# A nanobody against a bacterial MPN domain-containing protein

The target is a bacterial MPN domain-containing protein.

Target sequence: MLVINRTVLEAVIAQAREELPYEACGYLAEKNGLVEAAISLTNIDKAADHFSLDPAEQFAAIKAMRGQGQHLRAVYHSHPETPARPSLEDIRLAYDPEISYVIISLADPERFEVKSFRISQGQVSSEEIQLVDEPSLG

Starting nanobody, numbered sequentially along the chain: QVQLVETGGGLVQAGGSLRLSCATSGFDIGGFNMGWYRQAPGKERELVASITRNGRTNYADSVKGRFTISRDNAKNTISLEMNSLKPDDTAVYYCNIFLYSGLVGPNWGQGTQVTVSS

The two are predicted to dock like this:
């Protein structure tokens, strides 16, 4: 189960819309079982159907998370024109079994789809997303 | 500056054993997944073993059961224990971080040559 702060997921969706027609991508940082931050990363391919990340940018993002007591919980990317399902290429590139793979589909402009997956050795399983609101005053 | 220094290679007879070591500097490996790669002449570099930041391991089918990857985060090192070596294991061996997409870190070390004679 991926437990994520609602405002963080909203920020990821906003990024995905702003970066159209290209795939947006980034990292989700977790602390104490809650995804509390998103780190937008540069899609250096600037493409609608694939993405690449700069190794130095990824390296710096992970170091920054550690400095804040967080850890890498997920990588996310958007599908501007296809459903929130991992493509064959997404599955082939999912080398890290320790994280979730979050996909945001913008294929339906009136209904965005967000899904989370665990991917290990080419096997894909769905993962439930639980949204958490900020702590209330009371 | 990120540096990766591989050691422990050499010439060994088939069936023998070697232990490779990778000393890293310029970053803390504790936050990163690490891997051993190899490249034989005229072939592409391939991942042969990986170990996640949480200690989960994976191996290429060609080395499974014969090779063991380990990490020592306090010493900033990873190791590859290679047993039952075969002539087909002959290659230059490299360590590196690996990122979620299989891309490696910002630079490679010199590697260490492993040569297995029949």
């Amino acid at each position: 189960m991926l437990v994520i702060n609602r405002t963080v997921l909203e920020a990821v969706i906003a990024q995905a819309r702003e970066e159209l027609p290209y795939e947006a991508c980034g990292y989700l940082a977790e602390k104490n079982g809650l995804v509390e931050a998103a780190i937008s990363l540069t899609n250096i391919d600037k493409a609608a159907d694939h993405f690449s990340l700069d190794p130095a940018e990824q390296f710096a993002a992970i170091k920054a998370m550690r400095g804040q007591g967080q850890h890498l919980r997920a990588v996310y990317h958007s599908h501007p024109e296809t459903p929130a399902r991992p493509s064959l290429e997404d599955i082939r590139l999912a080398y890290d079994p320790e994280i979730s793979y979050v996909i945001i589909s913008l294929a339906d402009p009136e209904r965005f789809e967000v899904k989370s997956f665990r991917i290990s050795q080419g096997q894909v399983s769905s993962e439930e997303i639980q949204l958490v609101d900020e702590p209330s005053l009371g | 500056q990120v540096q990766l220094v591989e050691t422990g290679g050499g010439l060994v007879q088939a069936g023998g054993s070697l232990r490779l070591s990778c000393a890293t500097s310029g970053f803390d490996i504790g936050g990163f997944n690490m891997g051993w790669y190899r490249q034989a002449p005229g072939k592409e570099r391939e991942l042969v073993a990986s170990i996640t930041r949480n200690g989960r391991t994976n191996y290429a089918d060609s080395v499974k059961g014969r090779f063991t990857i380990s990490r020592d985060n306090a010493k900033n090192t990873i190791s590859l224990e290679m047993n039952s070596l075969k002539p087909d294991d002959t290659a230059v061996y490299y360590c590196n971080i690996f990122l979620y997409s299989g891309l490696v870190g910002p630079n490679w070390g010199q590697g260490t040559q492993v040569t297995v004679s029949s």

All structures and outcomes here are computed predictions, judged at the binding interface rather than measured.

## CDR3 and the surface around target Y95

Were the binder to take on F98→M in CDR3, the predicted result would be an improvement in binding. Both side chains pack against target Y95, so flexible methionine may simply fit there more comfortably than a rigid ring. In CDR2, binder R53 also trades its salt bridge with target D96 for a hydrogen bond and packing with H71. This design becomes the baseline.

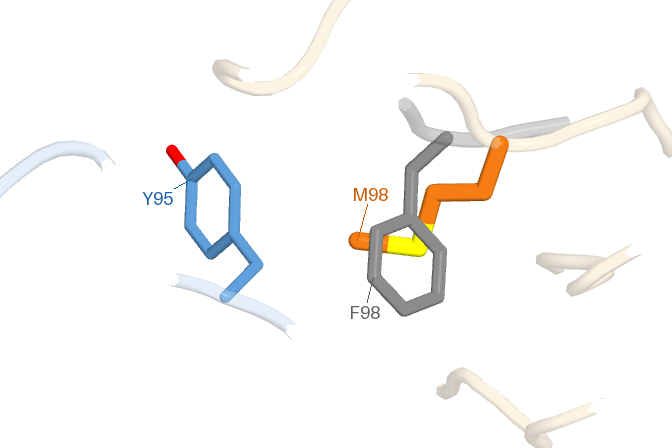
F98→M beside target Y95, with the old side chain gray, the new one orange and target residues blue. Each close-up shows one of several predicted models, with close polar atoms joined by dashes; the text goes by what most predictions agree on, which may be fewer bonds.

Set against that baseline, the T52→S/Y100→P variant is predicted to bind better. In CDR2, serine keeps threonine's hydrogen bond to target E98 but not its packing. In CDR3, tyrosine lay against target F51, L53, V75 and Y101, whereas proline settles against Y27, I62, L72 and V75. Its compact ring plausibly suits this hydrophobic pocket and stiffens the loop, and the neighboring binder S101 gains a hydrogen bond to target Q58. Neither edit can be credited alone, and both are carried forward.

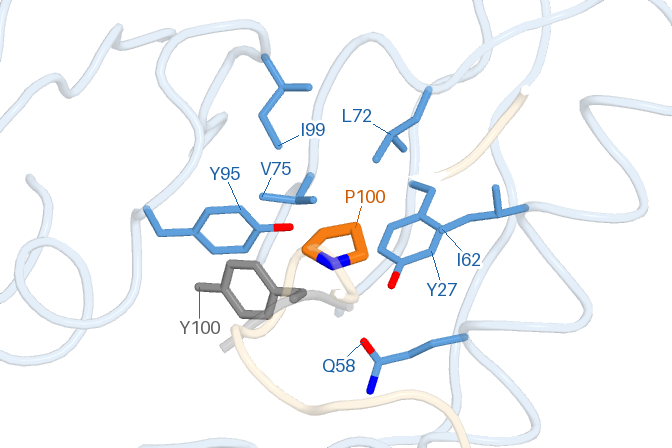
Y100→P among target Y27, I62, L72 and V75.

Predicted affinity for the L99→H variant drops sharply. This CDR3 leucine packs against target P55, Q58 and F59 while its backbone hydrogen-bonds to Y95. With histidine, no reliable complex emerges, suggesting that a polar ring cannot replace the aliphatic contact. L99 stays.

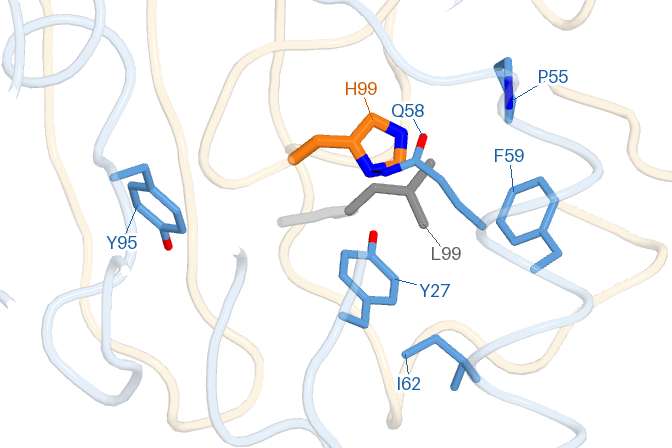
L99→H near target P55, Q58, F59 and Y95.

The next round, P100→T/V104→L in CDR3, likely disfavors complex formation strongly. Threonine hydrogen-bonds to target Y27 and Q58 but gives up proline's packing on I62, L72 and V75, while position 104 only grazes target P55 either way. Lost hydrophobic packing is a plausible cause, though the pair is not separated. Both edits are dropped.

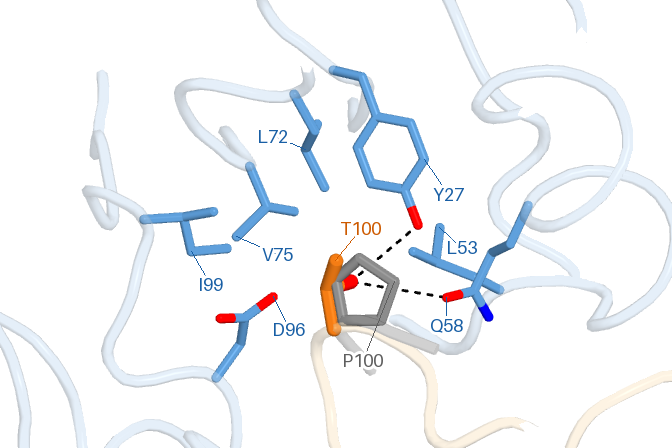
P100→T with target Y27, Q58, L72 and V75.

## CDR1 at the target helix, and CDR3 position 102

If the binder is given F32→E, it will likely bind much worse. This CDR1 phenylalanine covers target F59, I62 and K63 on a helix. Glutamate abandons them for a salt bridge with R66, and binder D28 loses its own bridge to that arginine. The edit seems to sacrifice packing merely to swap one ion pair for another, and F32 stays.

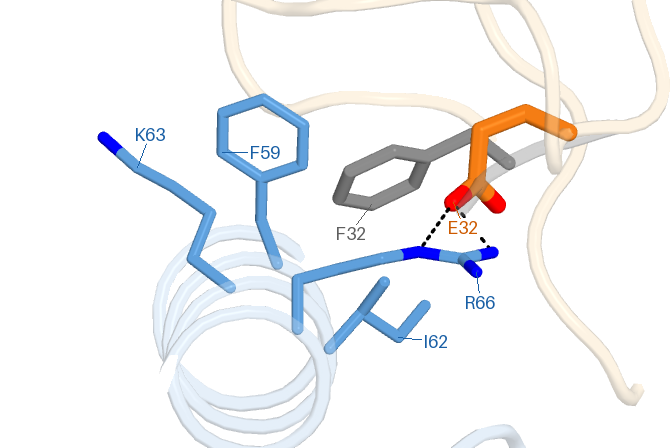
F32→E facing target F59, I62, K63 and R66.

With F32→W/G102→E, the expected result is a large loss of binding. Tryptophan keeps phenylalanine's partners and reaches target R66, but binder G26 and F27 lose hold of target K63, and the D28 salt bridge breaks. In CDR3, glutamate replaces a glycine that only skimmed target Y95, and it hydrogen-bonds to the target's S52 and L53 backbone. Either larger residue could be displacing the loops, and neither is kept.

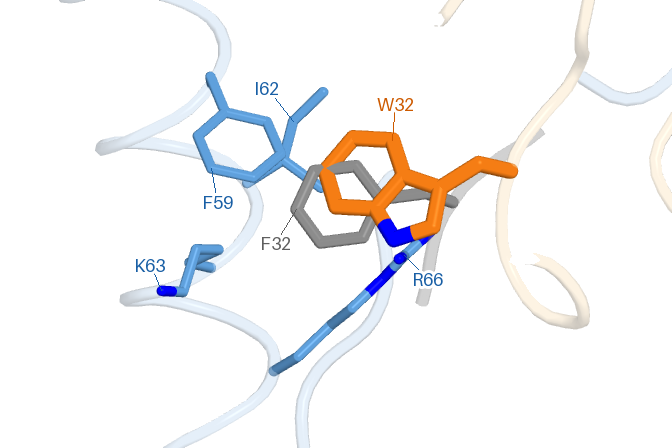
F32→W facing target F59, I62, K63 and R66.

Compared with the baseline, G102→A alone is predicted to be far inferior. Alanine merely brushes target L93 and Y95, yet binder L99 loses target F59, and binder G26 and F27 again lose K63. CDR3 may need a backbone conformation that glycine most readily allows, which would also fit the glutamate result. G102 is retained.

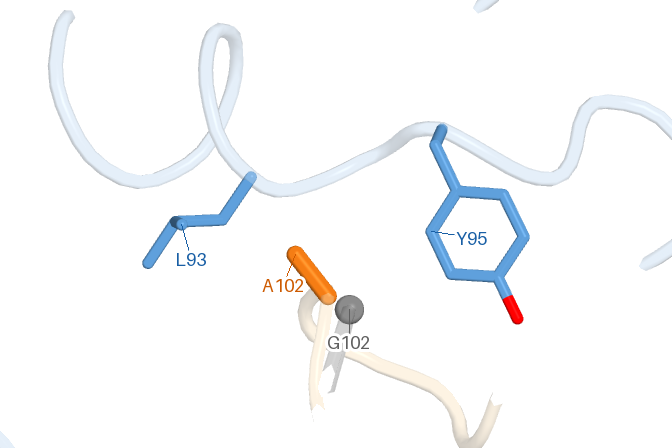
G102→A near target L93 and Y95.

## Contacts across the three loops

Predicted affinity for N33→A/P100→G falls steeply. In CDR1, alanine cannot make asparagine's hydrogen bonds to target Y95 and D96, and glycine has no side chain for proline's pocket. No dependable binding geometry is found, so the damage cannot be apportioned, and the baseline stands.

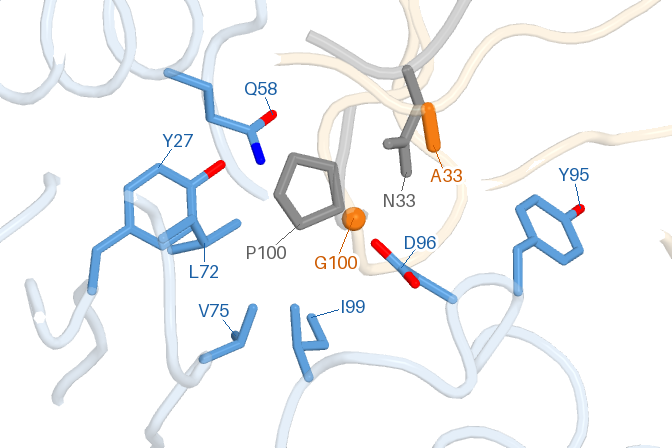
P100→G and N33→A with target Y27, L72, V75, Y95 and D96.

R53→H/P100→N likely weighs heavily against complex formation. Histidine shortens the CDR2 side chain that reached target H71, and asparagine offers an amide to a largely nonpolar pocket. Either could matter, but the prediction yields no trustworthy arrangement to inspect. Both edits are discarded.

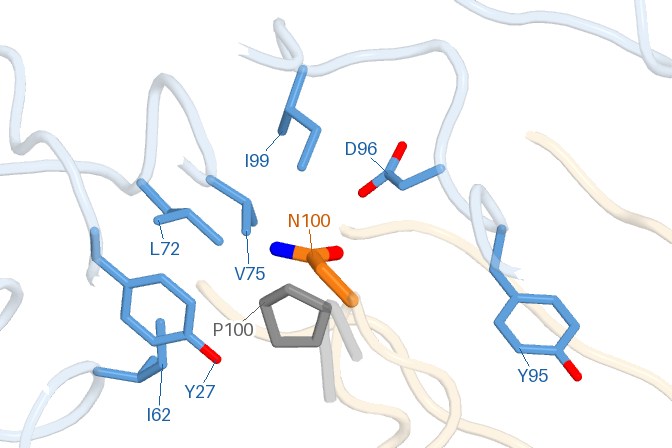
P100→N among target Y27, I62, L72 and V75.

Given F32→S, the binder will likely bind far less well. Serine hydrogen-bonds to target R66, as do the backbones of binder D28 and G31. However, the ring's packing on target F59, I62 and K63 is gone, along with the D28 salt bridge. As with glutamate, new polar contacts apparently cannot repay the lost hydrophobic cover, so F32 remains.

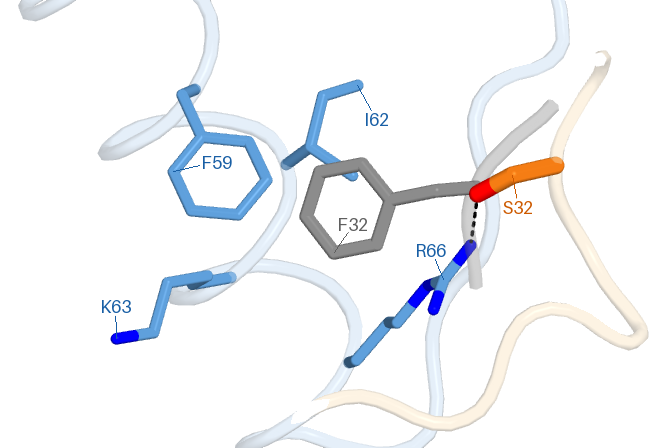
F32→S beside target F59, I62, K63 and R66.

Were the binder to take on F32→N, predicted binding would suffer greatly. The complex can no longer be placed with confidence, consistent with a small polar side chain leaving target F59 and I62 uncovered. The baseline is unchanged.

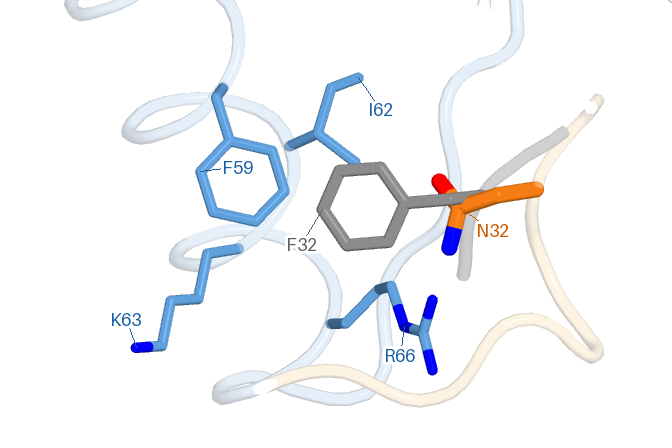
F32→N near target F59, I62, K63 and R66.

Set beside the baseline, the CDR1 variant I29→F/G31→L is computed to bind much more weakly. Position 29 makes no consistent target contact with either residue. Leucine packs against target I62 and R66, which glycine hardly reached, but binder G26, F27 and F32 all lose K63. The added bulk may reshape the loop, and the pair is left behind.

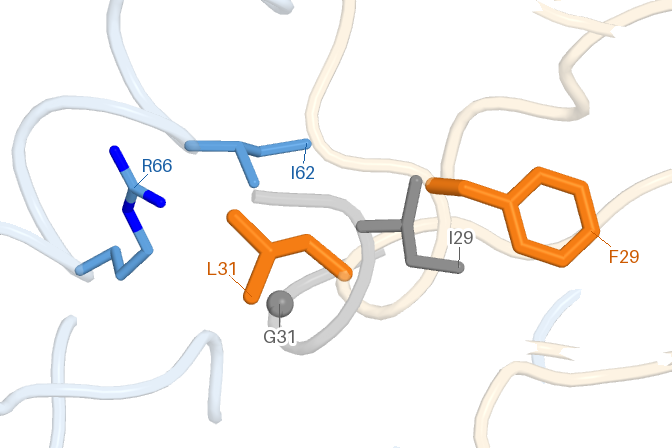
G31→L and I29→F with target I62 and R66.

Predicted affinity for N54→A/P106→M goes down markedly. In CDR2, alanine forfeits asparagine's hydrogen bond and packing with target E98. In CDR3, methionine keeps proline's contact with target F59 but loses A56. Both sites give something up, so either may be responsible, and neither edit is adopted.

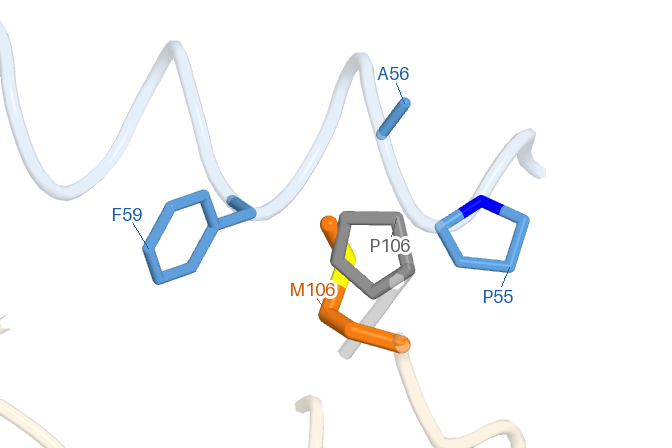
P106→M beside target P55, A56 and F59.

## The target's H71 and Y95–E98 loop

N33→Q likely disfavors complex formation, plainly but less severely. Asparagine hydrogen-bonds to target Y95 and D96, whereas glutamine only brushes them and P97. The extra methylene probably carries the amide out of position. Binder R53 gains salt bridges to target D96 and E98 without making up the loss, and N33 stays.

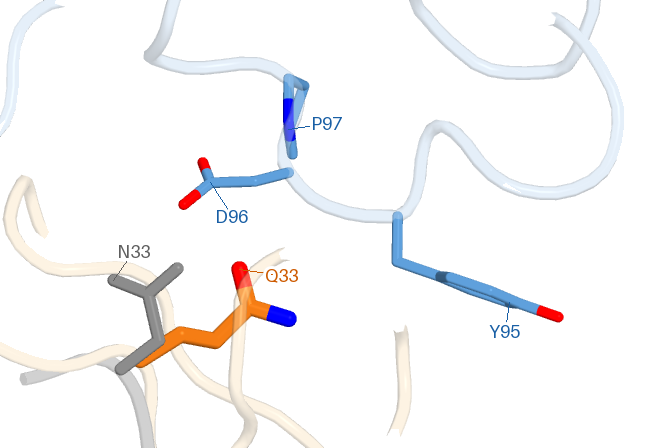
N33→Q near target Y95, D96 and P97.

If the binder receives R53→L, it will likely bind much worse. Arginine hydrogen-bonds to and packs against target H71, while leucine makes no lasting contact. This site appears to need a long side chain with a polar tip, which fits the earlier histidine variant too. R53 is kept.

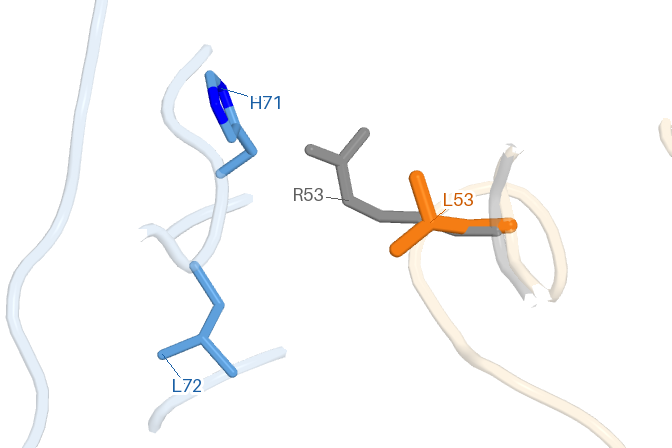
R53→L near target H71 and L72.

With R56→H/M98→W, the predicted result is a large loss of binding. In CDR2, the shorter, mostly neutral histidine gives up arginine's salt bridge and packing with target E98. Tryptophan still packs on target Y95, but the backbone hydrogen bond made at M98 disappears. Lost charge and excess bulk are both plausible causes, and the baseline holds.

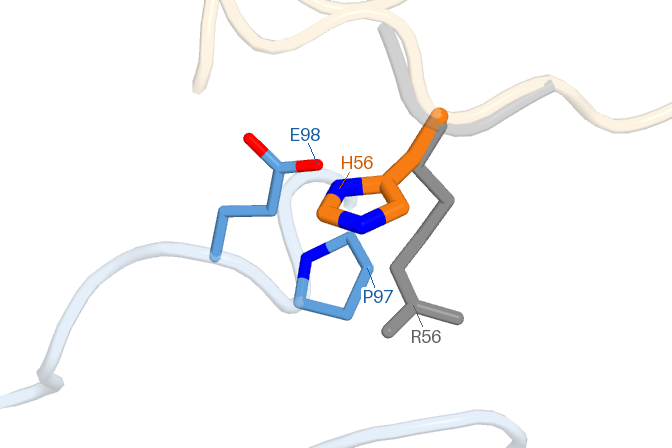
R56→H beside target P97 and E98.

Against the baseline, F32→Y/P100→G is predicted to be far inferior, with no well-defined complex. Tyrosine adds a hydroxyl to the ring that covered target F59, I62 and K63, while glycine removes the one that packed against Y27, I62, L72 and V75. Since the earlier P100→G pairing behaved similarly, this says little about tyrosine itself. Neither edit is kept.

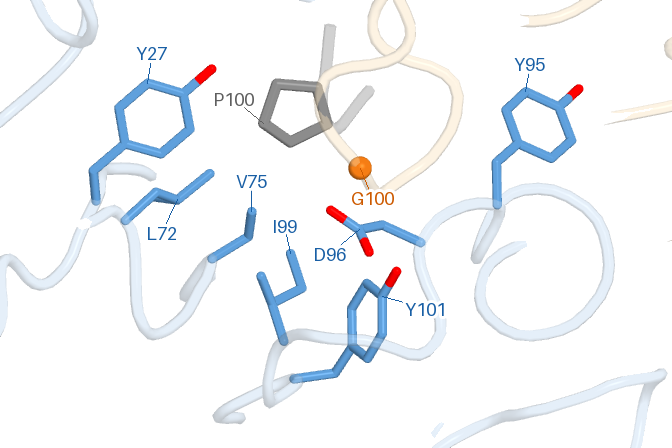
P100→G with target Y27, L72, V75 and Y95.

## What the target wants from a binder

The best design overall carries T52→S/F98→M/Y100→P. It has a confidently modelled interface and is predicted to bind far better than the starting nanobody.

Final sequence: QVQLVETGGGLVQAGGSLRLSCATSGFDIGGFNMGWYRQAPGKERELVASISRNGRTNYADSVKGRFTISRDNAKNTISLEMNSLKPDDTAVYYCNIMLPSGLVGPNWGQGTQVTVSS

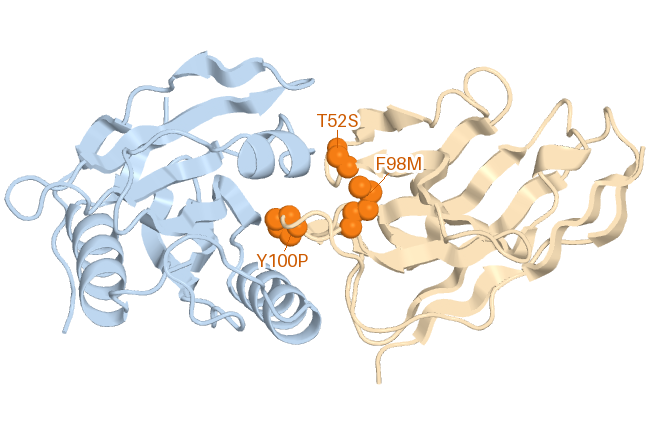
The final complex, with the target pale blue, the binder pale orange and side chains that differ from the start as orange spheres.

The predictions favor hydrophobic cover for the target helix around F59, supplied chiefly by phenylalanine at binder position 32 and leucine at 99, with support from F27 and P106. They favor methionine over phenylalanine at 98, against target Y95, and glycine at 102. Proline at 100 appears to suit the pocket of target Y27, I62, L72 and V75, although that position was only ever changed alongside another.

Around this core, they favor polar side chains of the proper reach. Binder N33 meets target Y95 and D96, R53 extends to target H71, and D28 pairs with target R66. The acidic target E98 is held by binder S52, N54 and R56, whose separate contributions are untested.

The predictions argue against trading hydrophobic packing at 32, 99 or 100 for polar groups, lengthening N33, shortening R53, or adding a side chain at 102. Extra bulk in CDR1 also calls for caution, since a new local contact can come with the loss of the loop's hold on target K63.